# A nanobody on the strands and helix of PaaD

The binder covers a surface made of the target's N-terminal segment, a strand, and the end of a helix with the loop that follows it. The target is the phenylacetic acid degradation protein PaaD from Cytophagales, and the binder is a nanobody, numbered sequentially along its chain.

Target sequence: MNTDNNPYASLLGIEVVEVSAGMARVKTRVAPQHTNHLGYTHGGFLYSVADYAFELASNSHGIDAVGLTTSMEFHRPSTVGTALEAVAREIHLGKNIATYHIEVMAENKRIASFTGTVYRKS

Starting nanobody: EVQLLESGGGLVQAGDSLRLSCAASGRPLSRFRAGWFRQAPGKEREFVAAILWNGGYTYYADSVKGRFTISRDNAKNTVYLQMNSLKPEDTAIYYCAAVPPTTRGPISQPSGYQYWGQGTQVTVSS

All structures are computed, and each change in binding is a model's prediction about the interface, not a measurement. Every variant is built on and compared with the working design, the best so far. Substitutions are always in the binder, and the contacts described are with the target.

## The CDR3 and CDR2 loops

Binder Ser108 hydrogen-bonds to target Glu18 through both backbone and side chain. What does S108R do?

Result: The variant ranks lower, and the model cannot place it reliably. Arginine could complement glutamate's charge, but may be too long to replace serine's close hydrogen bond.

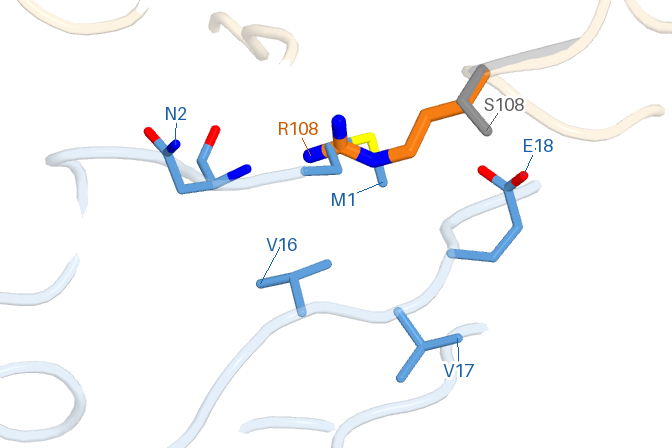
S108R overlaid on the earlier pose near target Glu18, with the old side chain gray, the new one orange and target residues blue. Here and below, any dashes link polar atoms that lie close in one sampled model; the discussion ignores those that don't recur across predictions.

Binder Gly55 has no steady contact, while Ile107 pairs backbones with target Val19 and packs against it. How do G55N and I107L fare together?

Result: Predicted binding is stronger, and both enter the working design. Leu107 keeps the same contacts, while Asn55 hydrogen-bonds to the backbone of target Asn59 and rests against Gly62. These additions may explain the gain, though neither substitution is tested alone.

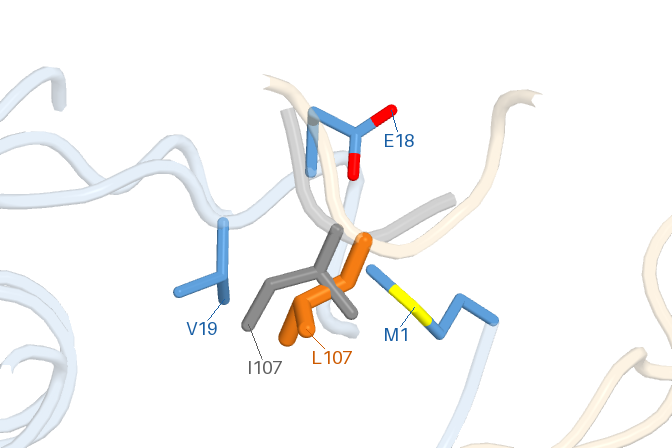
I107L beside target Met1, Glu18 and Val19.

## Along the helix, strand and N-terminus

Binder Tyr57 lies against target Asn5 and Asn59 and hydrogen-bonds to Glu55, while Tyr59 covers Met1, Thr3, Val19 and Leu56. What follows from Y57R with Y59F?

Result: The pair ranks far lower, with no dependable pose. Losing the flat ring at 57 may matter, but Tyr59 also loses its hydroxyl.

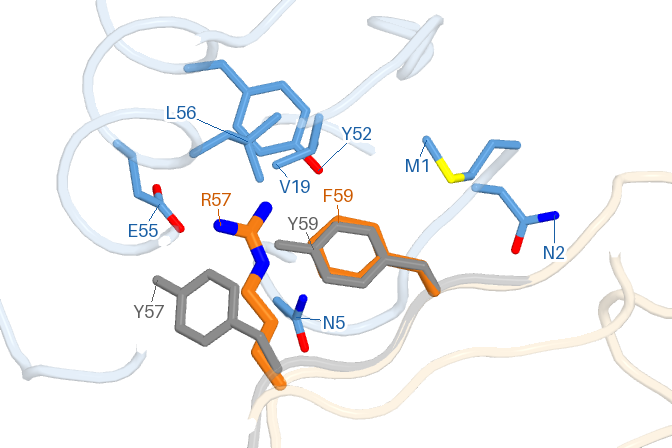
Y57R and Y59F overlaid on the earlier pose near target Asn5, Val19, Glu55 and Leu56.

What about Y57Q alone, changing the same ring beside target Asn5, Glu55 and Asn59?

Result: It is predicted to bind far worse, and its placement is uncertain. Glutamine can form hydrogen bonds, so the missing ingredient is probably the broad aromatic face.

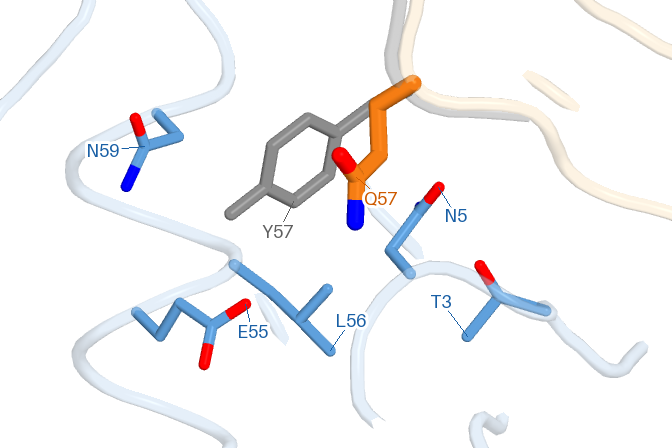
Y57Q overlaid on the earlier pose near target Asn5, Glu55 and Asn59.

Binder Leu107 meets target Val19 through backbone pairing and packing. How does L107D compare?

Result: Predicted binding is much weaker, with no convincing arrangement. Aspartate would put a negative charge against hydrophobic Val19 and near acidic Glu18, both plausibly costly.

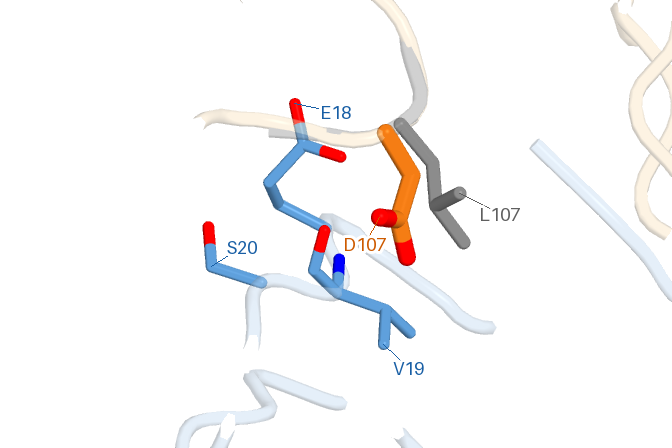
L107D overlaid on the earlier pose near target Glu18, Val19 and Ser20.

Binder Tyr59 covers target Met1, Thr3, Val19 and Leu56, and Gly105 grazes Val19, Ser20 and Ala21. What happens with Y59W and G105A?

Result: This variant ranks lower. Trp59 keeps all but Thr3, Ala105 brushes only Ser20, and binder Leu107 gains Met1. However, binder Ser108 loses its hydrogen bonds to Glu18 and Asn55 leaves Gly62, suggesting that added bulk at either position shifts the fit.

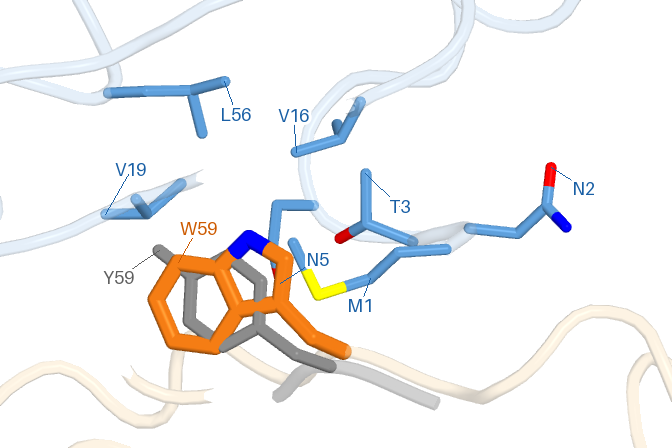
Y59W among target Met1, Thr3, Val19 and Leu56.

What does Y59R alone do on that same patch around target Val19 and Leu56?

Result: It is predicted to bind much worse, without a trustworthy pose. A flexible, charged side chain probably suits this largely hydrophobic surface poorly.

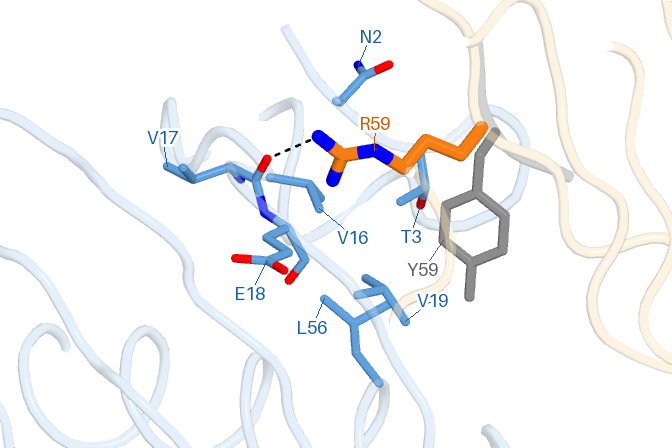
Y59R near target Thr3, Val19 and Leu56.

Binder Leu52 rests on target Ser60, and the backbone of Thr58 hydrogen-bonds to Thr3 and Asn5. How do L52Q and T58D fare?

Result: They rank far lower, and the pose is unresolved. Asp58 might repel nearby target Asp4, or polar Gln52 might pack less well than leucine.

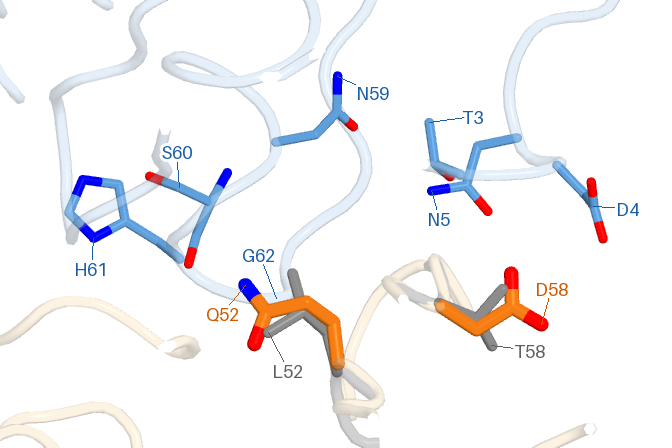
T58D and L52Q overlaid on the earlier pose near target Thr3, Asp4, Asn5 and Ser60.

Binder Arg104 packs against target Ala21, hydrogen-bonds to its backbone and forms a salt bridge with Glu90. What if R104G accompanies Y59T at the Val19 and Leu56 patch?

Result: Predicted binding is far weaker, and no reliable pose emerges. Threonine is probably too short to span the patch, though removing the arginine could contribute.

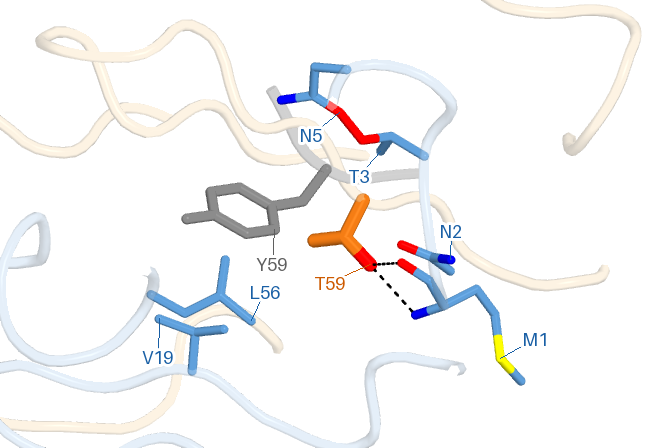
Y59T near target Met1, Thr3, Val19 and Leu56.

## The CDR2 turn and the rest of the site

In the working design, binder Asn54 only skims target Gly62. What does N54G change?

Result: The variant is predicted to bind better and becomes the working design. Gly54 skims the same residue, so contacts do not explain the gain. Glycine may let the turn bend more comfortably.

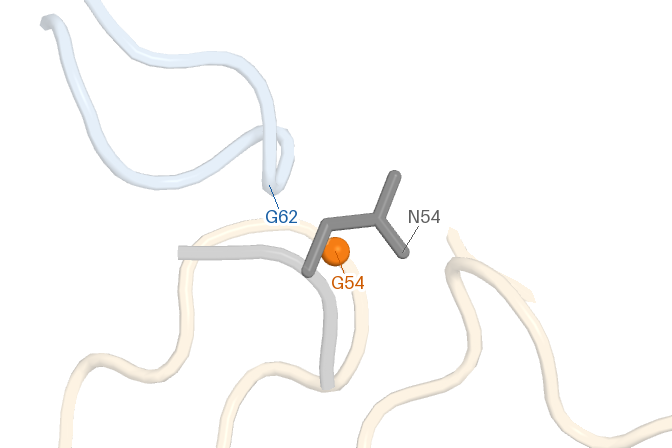
N54G beside target Gly62.

Binder Tyr57 packs on target Asn5 and Asn59 and hydrogen-bonds to Glu55, while Leu107 holds Glu18 and Val19. How do Y57F and L107I compare?

Result: The ranking is about the same, so neither is kept. Ile107 preserves leucine's contacts, and Phe57 keeps the packing without the Glu55 hydrogen bond. The ring seems to matter more than its hydroxyl.

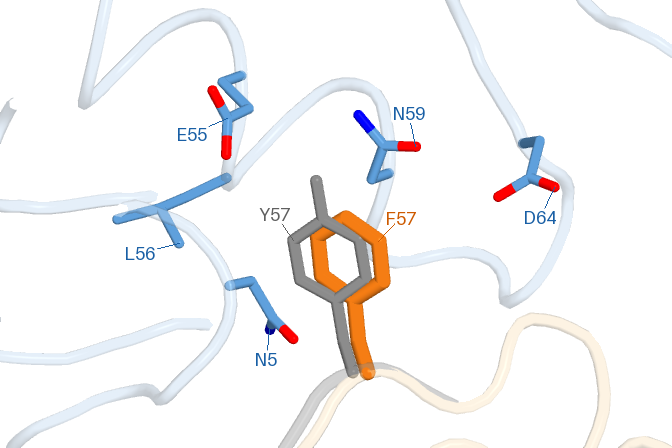
Y57F beside target Asn5, Glu55 and Asn59.

Binder Gly54 lightly touches target Gly62, and Pro106 sits against Glu18. What comes of G54P with P106R?

Result: Predicted binding is essentially unchanged, and the working design stays. Pro54 also brushes Ile63, while Arg106 packs against Glu18 without forming a salt bridge. Both positions appear to have some latitude.

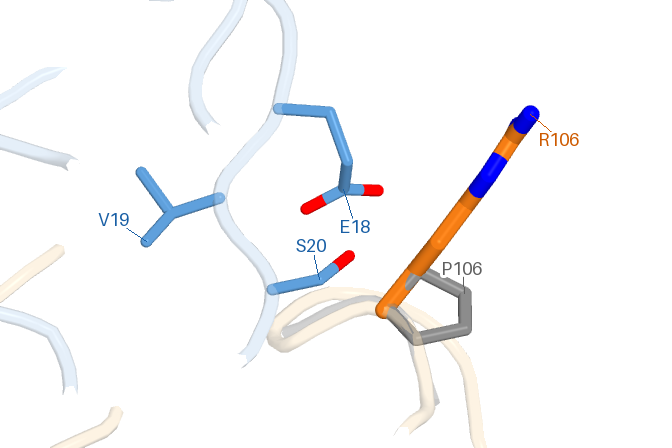
P106R near target Glu18, Val19 and Ser20.

Binder Tyr59 now covers target Met1, Val19 and Leu56, while Ser108 touches Met1 and hydrogen-bonds to Glu18. What do Y59F and S108R do together?

Result: The combination ranks lower. Phe59 loses Met1, Arg108 merely grazes Val16 through Glu18, and binder Phe47, Thr58 and Tyr60 lose contacts with the target's N-terminus. S108R also ranked lower alone, so Y59F need not be the cause.

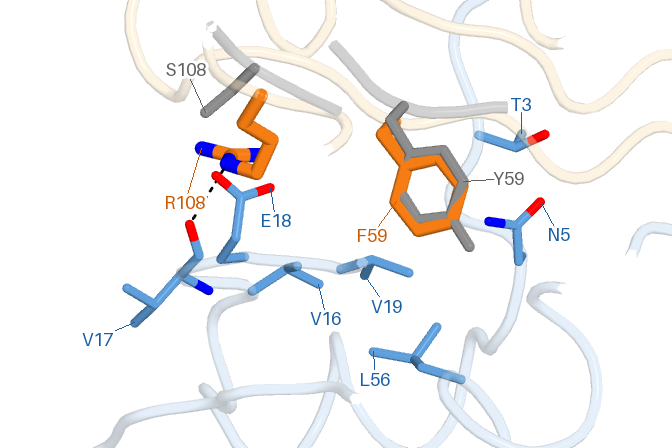
Y59F and S108R near target Glu18, Val19 and Leu56.

Binder Trp53 has no consistent contact, while Leu107 lies along target Glu18 and Val19. How do W53F and L107I fare?

Result: They rank about level with the working design and are not adopted. Phe53 also lacks a steady partner, and Ile107 retains the strand contacts. Either branched hydrophobic residue seems to suit Val19.

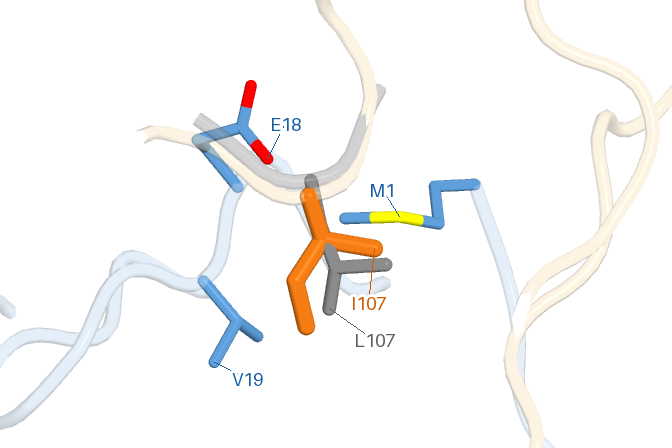
L107I beside target Met1, Glu18 and Val19.

Binder Gly54 makes only glancing contact with target Gly62. What does G54S do?

Result: It is predicted to bind far worse, although Ser54 packs against Gly62. The contacts offer no explanation, and size alone cannot, since the larger proline was tolerated alongside P106R.

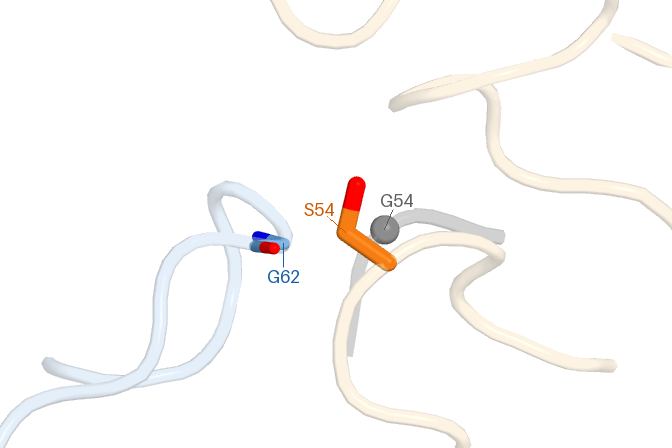
G54S beside target Gly62.

## Beside the N-terminal segment

Binder Thr58 hydrogen-bonds through its backbone to target Thr3 and Asn5, while Arg104 now only brushes Ser20 and Ala21. What follows from T58R with R104Q?

Result: The pair ranks higher and joins the working design. Arg58 keeps the backbone bonds and adds a salt bridge to target Asp4, while Gln104 just grazes Ala21. The charge pairing is the likelier cause, though it is not isolated.

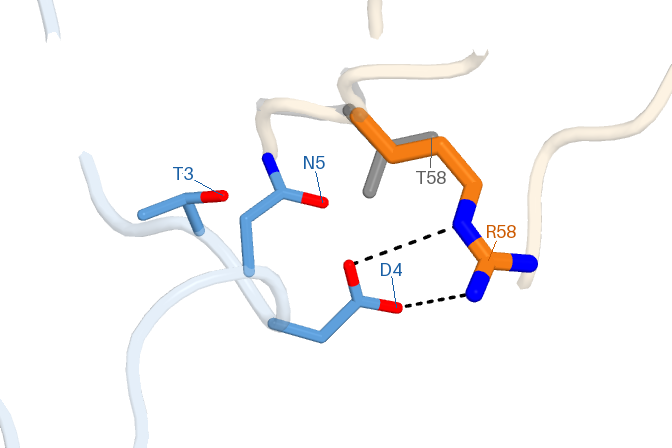
T58R beside target Thr3, Asp4 and Asn5.

Binder Tyr57 lies against target Asn5, Glu55 and Asn59, and Gly105 skims Val19 and Ser20. How do Y57T and G105L compare?

Result: Predicted binding is much weaker, and the model settles on no clear pose. This fits a need for a ring at 57, although Leu105 could also crowd the target strand.

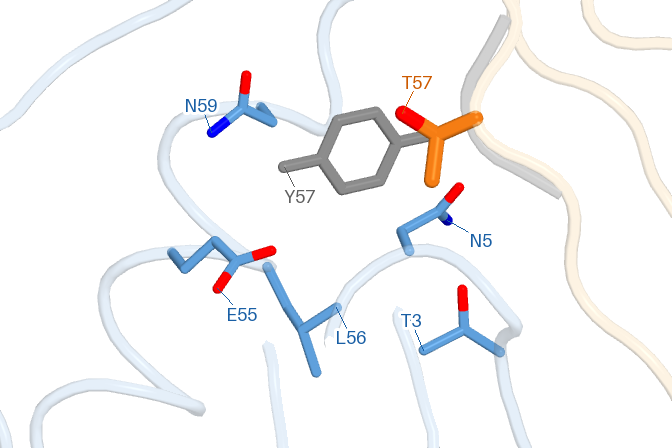
Y57T overlaid on the earlier pose near target Asn5, Glu55 and Asn59.

## What the PaaD surface asks of a binder

The best design carries N54G, G55N, T58R, R104Q and I107L. It ranks far higher than the start, and its interface is confidently predicted.

Final nanobody: EVQLLESGGGLVQAGDSLRLSCAASGRPLSRFRAGWFRQAPGKEREFVAAILWGNGYRYYADSVKGRFTISRDNAKNTVYLQMNSLKPEDTAIYYCAAVPPTTQGPLSQPSGYQYWGQGTQVTVSS

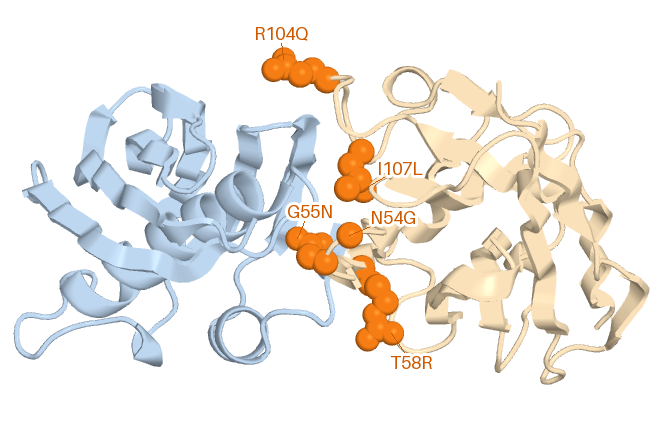
The final complex, with the target pale blue, the binder pale orange and side chains that differ from the start as orange spheres.

The predictions favor two aromatic residues in CDR2: tyrosine or phenylalanine at 57 against target Asn5 and Asn59, and tyrosine at 59 over Met1, Val19 and Leu56. In CDR3, they favor leucine or isoleucine at 107 on target Val19, with serine at 108 hydrogen-bonding to Glu18. Binder Phe47, Tyr60, Asp62 and Lys65 also hold the target's N-terminus, but were never varied.

Around this core, the favored design has glycine at 54, asparagine at 55 reaching the target backbone, and arginine at 58 facing Asp4, the last two supported only by paired substitutions. The predictions argue against non-aromatic residues at 57 or 59, aspartate at 107, arginine at 108 and serine at 54. With less certainty, they also disfavor added bulk at 105 and a negative charge at 58.